The target is a bacterial protein containing a polymerase beta nucleotidyltransferase domain, and the sequence used here may be just one domain of it.

Target sequence: MHIIDKRLFNEGLKNKGYRTIGEFANALGFHRNTIHYYLSGHGVFPEALESIINALGLNFQDAIVKKEEPVSPIEVIMLIIDQLQADFPKVAFVLFGSRSKGVFKKYSDWDIGVYKAGGMLHEFYREIVKKKNDLAEDLPFFIDIVNFNNADLVFLKEAAKWWSFLTGSLQSFSELKKKVAL

The binder is a nanobody (VHH), numbered sequentially along its chain rather than by an antibody scheme.

Starting binder: QVQLVESGGGLVQAGGSLRLSCAASGFTSKYAVMGWYRQAPGKEREFVAAIQLRNGATYYADSVKGRFTISRDNAKNTVYLQMNSLKPEDTAVYYCAVIILVLTDGYENEEYWGQGTQVTVSS

Structure prediction before any mutation:
């Protein structure tokens, strides 16, 4: 598997005066998700790969690295969730929806429930969402943060049939499990 | 086969200390959270402390924060619970547990529990 060297890509962006991947993509006539595909090793069109490398003034042999396996989406998700957990240590992070059911397409959304024992203020929930948006800005998939403290019980019981704890407060997750068991 | 073996429980006077150990085997630790719960007679099992094996992040129940410390031996998949300033209310059976995220298409949890070790704190 061959991907663009991220260090050289970022140097190329700066050297050519692009501030963001979206600005660069627009200049090439690509959607920014196309650029993200090639950074993650999922790009399949050699012509698009060549255009990206040429536009940045990079040497093909230096800019292309062989990677035995691409970074798994779950690895990227877990890196993001770990950073959220560090900022919000009393929150449990729970995977649910199509990803937890095993009935998803490659780029389907990642549905992440958040729950805090004792309750969660709306502004606290919005801070979690804002931090997630900053961390996930350039990803080729969407992470949806759902407030489980504010979800109705019917929804929670349905989600619980297939949910999986990812990380965070086990005290909060224990309270959530008791809530849906009633 | 996942196995959890607890040790280190016993009888101690209030204000004393104990160190619990839990040796784990039969799983990979990349997406595992391992820790301790306790259950006093007539009460529900409650969370005590946990550690994420991937990155060492620790979590504590409010009732034990500052008194108990969870740690791990990276080489042995063993976690320790150092319990200081013990109180009679800490008397319980302490259970080691692990929650593993299995990387299937659905990313499922598996939970495993030890048999428990008795901690008794006398006044």
């Amino acid at each position: 598997m061959h991907i663009i060297d991220k260090r050289l890509f970022n140097e190329g962006l700066k050297n050519k005066g692009y501030r963001t991947i979206g600005e660069f993509a627009n200049a090439l006539g690509f959607h920014r998700n196309t650029i993200h595909y090639y950074l993650s090793g999922h790009g399949v069109f050699p012509e698009a790969l060549e255009s990206i490398i040429n536009a940045l003034g990079l040497n093909f042999q230096d800019a292309i690295v062989k990677k035995e396996e691409p970074v798994s989406p779950i690895e990227v998700i877990m890196l993001i969730i770990d950073q959220l957990q560090a900022d919000f240590p009393k929150v449990a992070f729970v995977l649910f929806g199509s990803r937890s059911k095993g009935v998803f397409k490659k780029y389907s959304d990642w549905d992440i429930g958040v729950y805090k024992a004792g309750g969660m203020l709306h502004e606290f929930y919005r801070e979690i969402v804002k931090k997630k948006n900053d961390l996930a800005e350039d990803l080729p998939f969407f992470i949806d943060i759902v407030n489980f403290n504010n979800a109705d019980l019917v929804f929670l019981k349905e989600a619980a049939k297939w949910w999986s704890f990812l990380t965070g407060s086990l005290q909060s997750f224990s309270e959530l499990k008791k809530k849906v068991a009633l | 086969q996942v196995q959890l073996v607890e040790s280190g429980g016993g009888l101690v006077q209030a204000g004393g200390s104990l160190r619990l150990s839990c040796a784990a085997s039969g799983f990979t630790s990349k997406y595992a959270v391992m820790g301790w719960y306790r259950q006093a007679p007539g009460k529900e099992r409650e969370f005590v402390a946990a550690i994420q094996l991937r990155n060492g992040a620790t979590y504590y129940a409010d009732s034990v924060k500052g008194r108990f410390t969870i740690s791990r031996d990276n080489a042995k998949n063993t976690v320790y619970l150092q319990m200081n300033s013990l109180k009679p209310e800490d008397t319980a059976v302490y259970y080691c547990a692990v929650i593993i995220l299995v990387l299937t298409d659905g990313y499922e949890n598996e939970e495993y529990w030890g048999q428990g070790t008795q901690v008794t704190v006398s006044s």

The site combines the target's helical stretch from I74 to Q85 with the strand from S164 to T167, the loop and helix that follow it, and nearby residues such as P89, L95 and W110. All three of the binder's CDR loops and part of its framework reach this surface. Every structure and binding outcome below is predicted by computation, not measured. Each mutant is compared with its parent, the best design up to that point.

## Y107F

The CDR3 mutation Y107F is predicted to weaken binding. Like tyrosine, phenylalanine rests against target I74, L95 and W110 and keeps a backbone hydrogen bond to S164. It even adds contact with target R99, while binder L103 meets target I74. These contacts do not explain the cost of removing the hydroxyl. The parent keeps Y107.

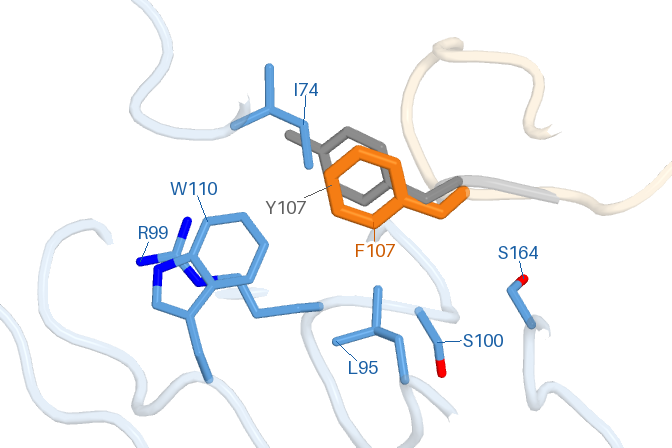
Y107F near target I74, L95, R99 and W110, with the old side chain in gray, the new one in orange and target residues in blue. Here and below, any dashes link polar atoms that lie close in one sampled model; some don't hold up in repeat predictions, and the text doesn't count them.

## D105E

Also in CDR3, D105E is predicted to be severely damaging. The aspartate only grazes target G102 and F104, yet the mutant cannot be placed reliably on the target. Since the charge is unchanged, the extra methylene may disturb the loop's shape, though the contacts offer no explanation. D105 stays.

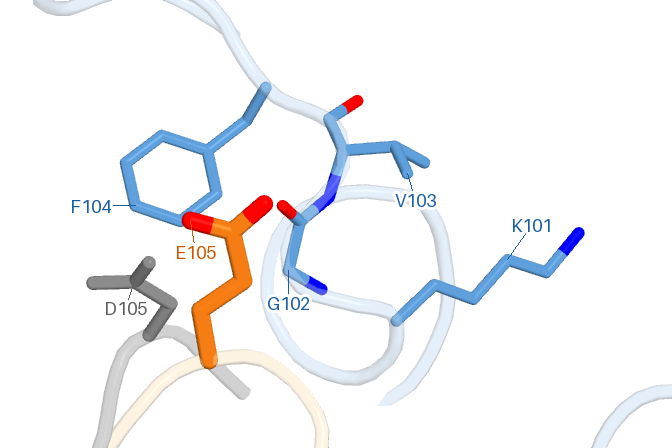
D105E, overlaid on the parent's pose, near target G102 and F104.

## Q52I

Q52I, in CDR2, is predicted to strengthen binding. Glutamine makes only glancing contact with target L166 and T167, whereas isoleucine sits against target Q85. Its neighbors adjust: binder N55 gains a hydrogen bond to Q85, and binder V33 meets target F165. Binder Y59 trades its packing against Q85 and its hydrogen bond to T167 for a hydrogen bond to the target's P89 backbone. A compact, nonpolar side chain may help the loop settle here. This mutant becomes the parent.

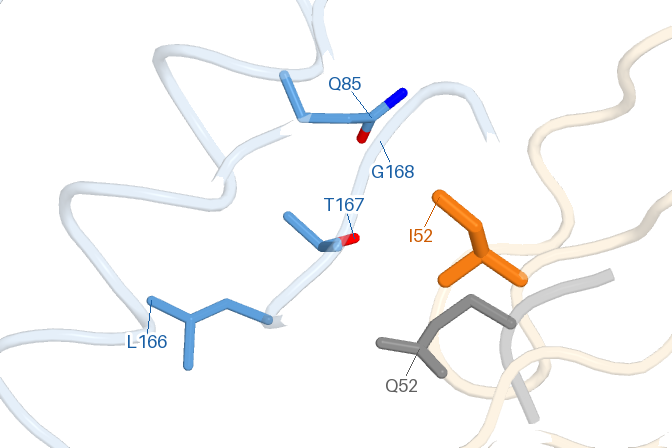
Q52I near target Q85, L166 and T167.

## A57Y

A57Y is predicted to be advantageous. Alanine at this CDR2 position hardly reaches target Q85, but tyrosine lies against both Q85 and P89. Aromatic rings often pair well with proline, and the added surface plausibly helps. Y57 is carried forward alongside I52.

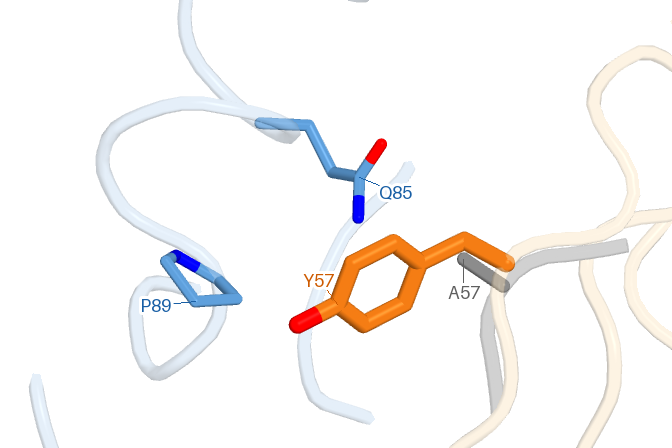
A57Y beside target Q85 and P89.

## R54S+L103I

The double mutant R54S+L103I is predicted to be tolerated, with no clear gain. In CDR2, serine replaces the salt bridge to target D82 with a hydrogen bond. In CDR3, isoleucine loses most of leucine's contact with target I74. New contacts may compensate, as binder Y59 hydrogen-bonds to the target's S169 backbone and binder Y107 reaches target R99. The parent is unchanged.

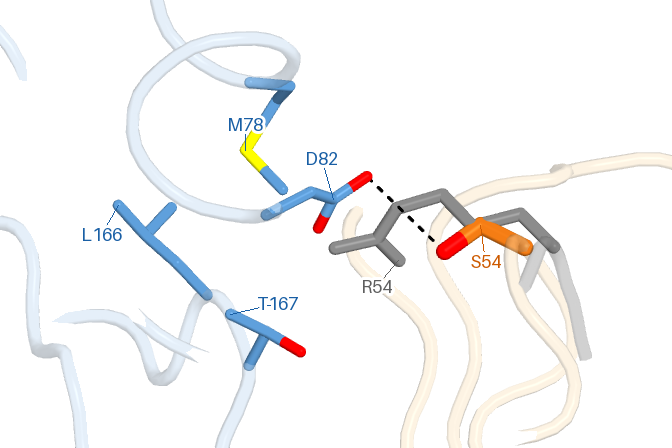
R54S near target M78, D82, L166 and T167.

## N109V

N109V is predicted to diminish binding sharply. In the parent, this CDR3 asparagine nestles against target S164 and F165 and hydrogen-bonds to the F165 backbone. Valine has no polar group to make that bond, a likely reason why the mutant finds no convincing binding mode. It is set aside.

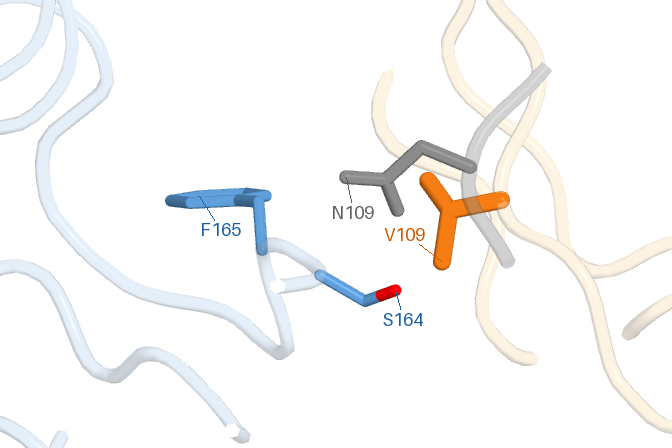
N109V, overlaid on the parent's pose, beside target S164 and F165.

## N109T

With N109T, the nanobody is predicted to bind worse. Threonine keeps the contact with target S164 and the hydrogen bond to the F165 backbone, but no longer packs against F165. New contacts from binder Y37 to target S174 and binder A50 to target L170 do not make up the difference. Threonine resembles valine in shape yet costs less, which suggests that the hydrogen bond matters. N109 remains.

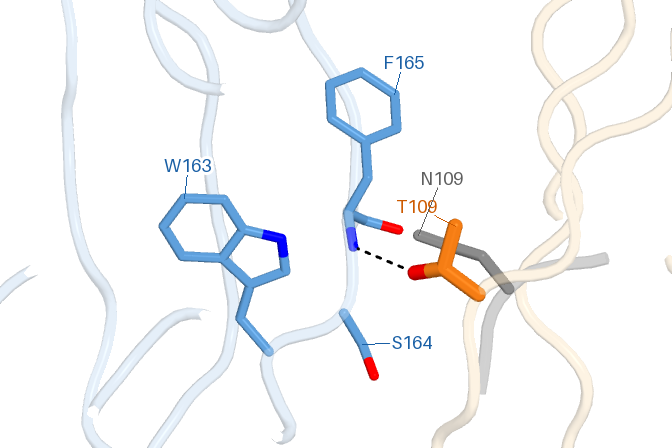
N109T near target W163, S164 and F165.

## I99P

The mutation I99P is predicted to destabilize the complex severely. Isoleucine, near the start of CDR3, leans on target F165, and with proline no dependable arrangement emerges. Proline restricts the backbone and lacks an amide hydrogen, so it may distort the loop as well as remove a hydrophobic contact. The parent retains I99.

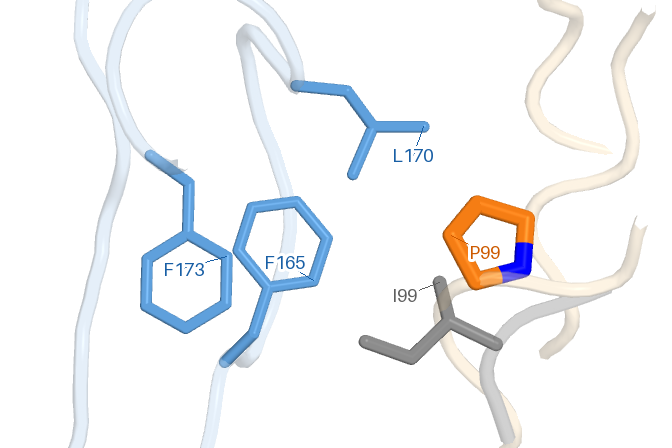
I99P, overlaid on the parent's pose, near target F165, L170 and F173.

## V33T+Y57A

Together, V33T+Y57A are predicted to leave binding about the same. In CDR1, threonine keeps valine's contact with target L170 but loses F165. Alanine at binder position 57 gives up target P89 and only brushes Q85. Meanwhile, binder Y37 hydrogen-bonds to target S174, binder A50 meets target L170, and the binder's N109 backbone bonds to target S164. These gains may offset the losses, and Y57 appears dispensable in this combination. Neither mutation is kept.

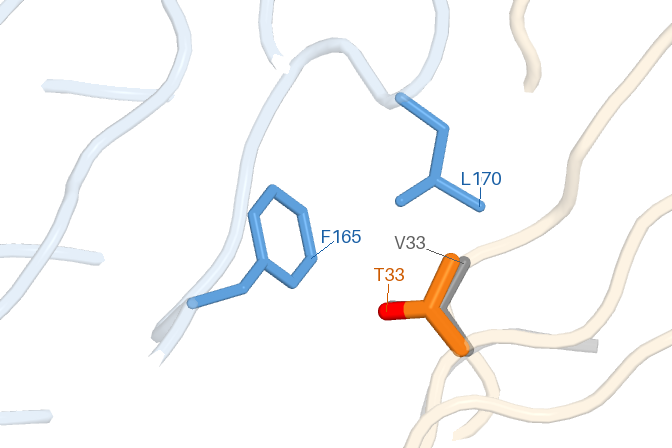
V33T beside target F165 and L170.

## Y107G

Y107G is predicted to be highly damaging. Glycine gives up the ring's contacts with target I74, L95 and W110 and the backbone hydrogen bond to S164. Binder I99 also loses target F165, although binder D105 gains contact with target F104. Phenylalanine costs less at this position, so the ring probably anchors CDR3 in a hydrophobic patch. Y107 stays.

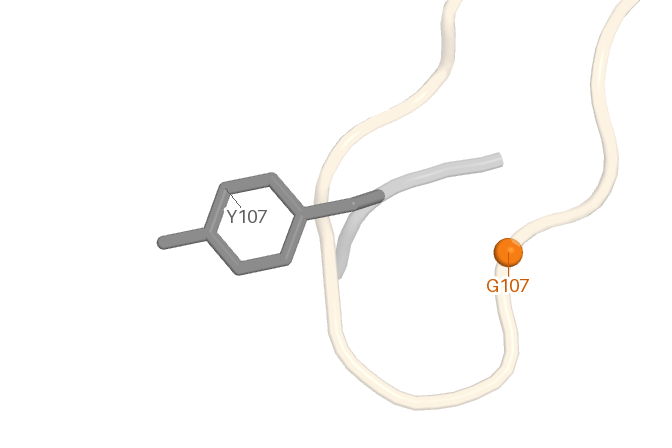
Y107G, with the parent overlaid on the mutant's pose and no target residue close enough to be drawn.

## N109L

N109L is predicted to weaken binding greatly, and the mutant's placement is uncertain. Leucine is close to asparagine in size and branching, but cannot hydrogen-bond to the target's F165 backbone. Shape alone seems insufficient at the edge of this strand, and the mutation is dropped.

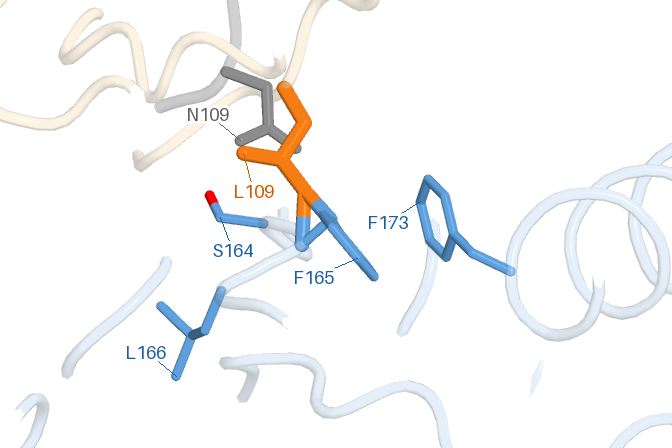
N109L near target S164, F165, L166 and F173.

## Y57T+L101V

The Y57T+L101V mutant is predicted to bind far worse. In the parent, binder Y57 covers target Q85 and P89, and L101 in CDR3 touches target L166. Both replacements are smaller and branch next to the backbone, and no trustworthy complex results. Either or both could be responsible, so the parent stands without a verdict on each.

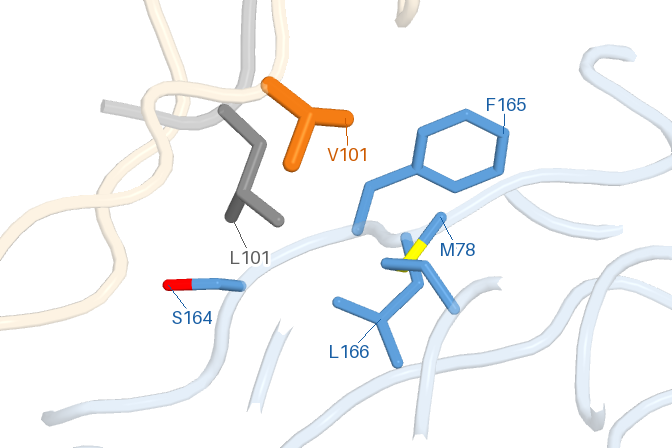
L101V near target M78, S164, F165 and L166.

## Y31D

In CDR1, Y31D is predicted to destabilize the complex markedly. Tyrosine rests on target M78, while aspartate makes no lasting contact. The nanobody shifts, losing the salt bridge from its K30 to target E75 and the contact from its I99 to target F165. A short, charged side chain is probably a poor partner for methionine, particularly with the target's acidic E75 and D82 on the same helix. Y31 is retained.

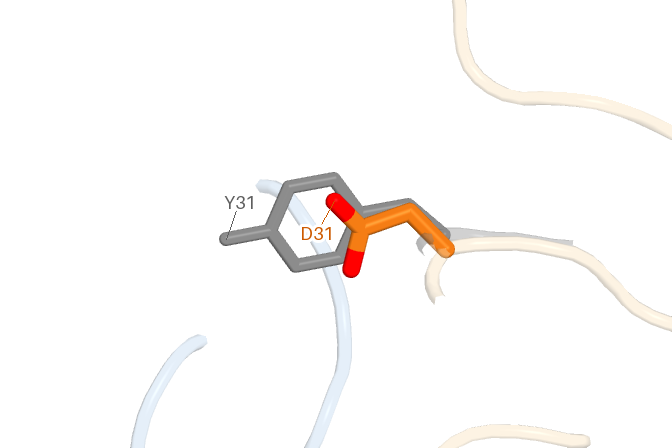
Y31D, with the parent overlaid on the mutant's pose and no target residue near enough to be shown.

## N109Q

N109Q is predicted to be very damaging, leaving no well-defined binding mode. Glutamine offers the same amide as asparagine, one methylene farther out. Taken with the valine, threonine and leucine mutants, this suggests that the target's F165 backbone needs a hydrogen-bond partner at just the right distance. The parent keeps asparagine.

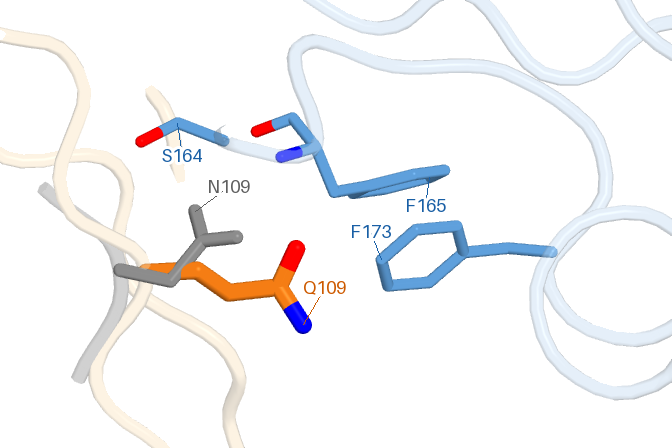
N109Q, overlaid on the parent's pose, near target S164, F165 and F173.

## I99M

I99M is predicted to be tolerated, with little change either way. Methionine takes over isoleucine's contact with target F165. The position seems to accept different hydrophobic shapes, provided they do not constrain the backbone as proline does. With nothing gained, I99 stays.

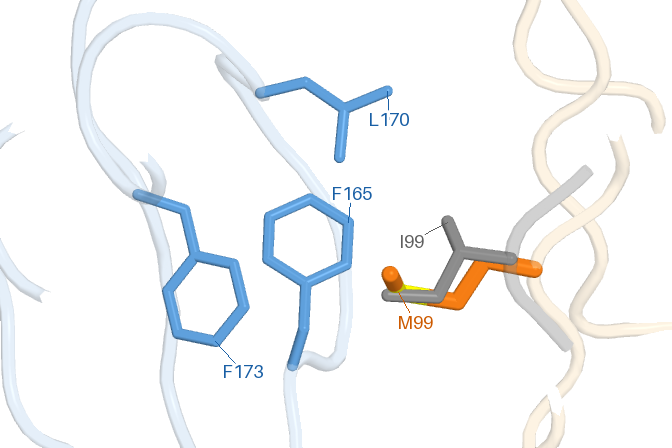
I99M near target F165, L170 and F173.

## V33A

The V33A mutant is predicted to bind about as well as the parent. Alanine largely withdraws from target F165 and L170, but binder A50 meets L170 and the binder's N109 backbone bonds to target S164. In CDR2, I52 loses target Q85, Y57 and Y59 stop packing against target P89, and Y57 finds target A86. The interface apparently adjusts to the smaller residue. The mutation is not carried forward.

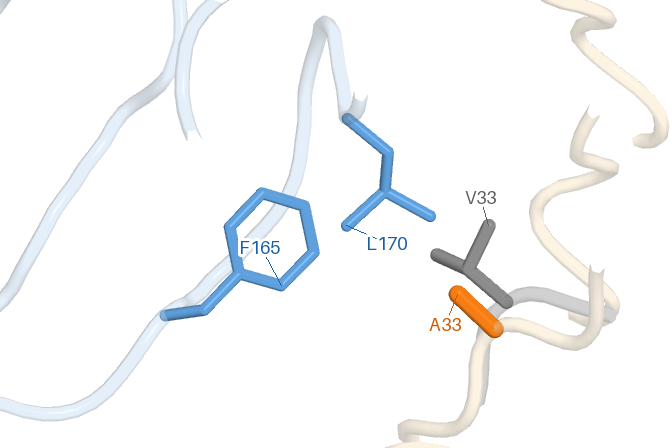
V33A beside target F165 and L170.

## R54M+Y57S

R54M+Y57S is predicted to diminish binding drastically, with no reliable placement on the target. Methionine cannot form arginine's salt bridge to target D82, and serine lacks the ring that covers target Q85 and P89. Each parental residue is replaceable in another combination, so losing both may be too much, but their effects cannot be separated here. Both mutations are discarded.

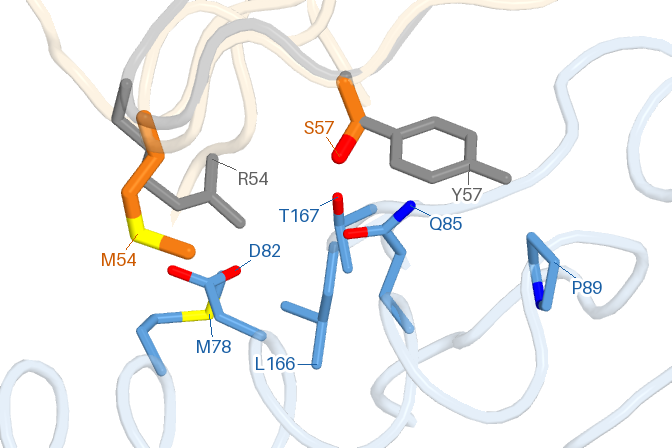
R54M+Y57S, overlaid on the parent's pose, near target M78, D82, Q85 and P89.

## K30P+E108R

K30P+E108R is predicted to boost binding. Proline in CDR1 gives up lysine's salt bridge to target E75 and makes no persistent contact. Arginine in CDR3, like the glutamate before it, only skims target S164. The contacts do not explain the gain. A stiffer CDR1 or a changed charge distribution could contribute, but neither mutation is tested alone. Both are kept.

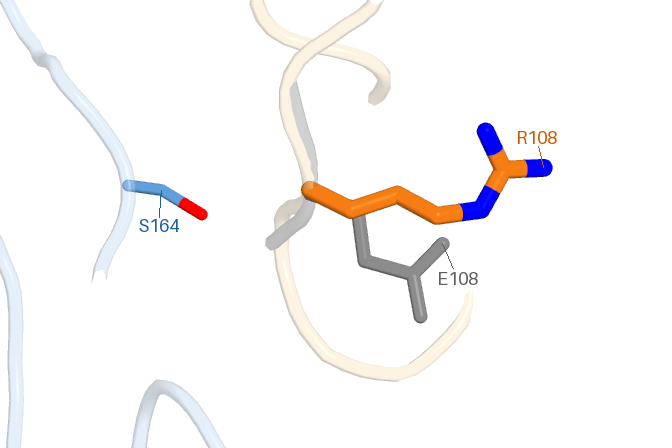
E108R near target S164.

## The final design

The best design carries K30P+Q52I+A57Y+E108R. It is predicted to bind far better than the starting nanobody, and its interface is modelled with confidence.

Final binder: QVQLVESGGGLVQAGGSLRLSCAASGFTSPYAVMGWYRQAPGKEREFVAAIILRNGYTYYADSVKGRFTISRDNAKNTVYLQMNSLKPEDTAVYYCAVIILVLTDGYRNEEYWGQGTQVTVSS

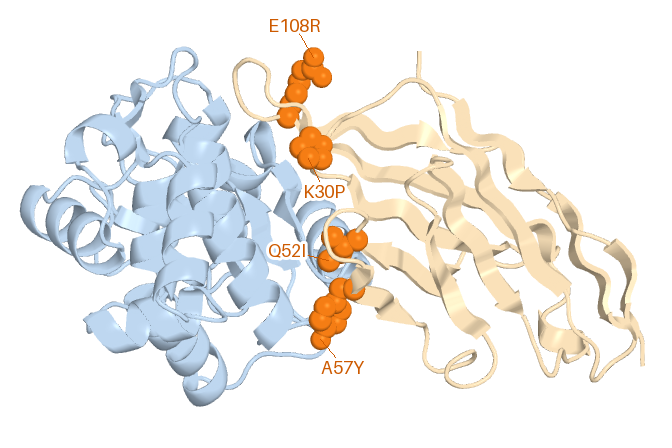
The final complex, with the target in pale blue, the binder in pale orange and side chains that differ from the start as orange spheres.

The predictions favor a binder that holds the target's S164–L166 strand and the nearby hydrophobic patch with CDR3. Binder position 107 needs an aromatic ring, preferably tyrosine, against target I74, L95 and W110. Position 109 needs asparagine to meet the target's F165 backbone, and position 99 suits isoleucine or methionine against F165. Binder L101 and L103 add nonpolar contacts with target L166 and I74, while aspartate is preferred to glutamate at binder position 105.

In CDR1, the predictions favor Y31 against target M78, while position 33 accepts valine or alanine. In CDR2, they favor I52 and Y57 around target Q85 and P89, supported by hydrogen bonds from binder N55 and Y59. A polar partner for target D82 at binder position 54 seems prudent. The salt bridge to target E75 can be given up, at least when P30 comes with R108.

The changes to avoid are removing the ring at binder position 107, placing aspartate at 31 or proline at 99, lengthening 105 or 109, and making 109 nonpolar. The combinations Y57T+L101V and R54M+Y57S are also strongly disfavored.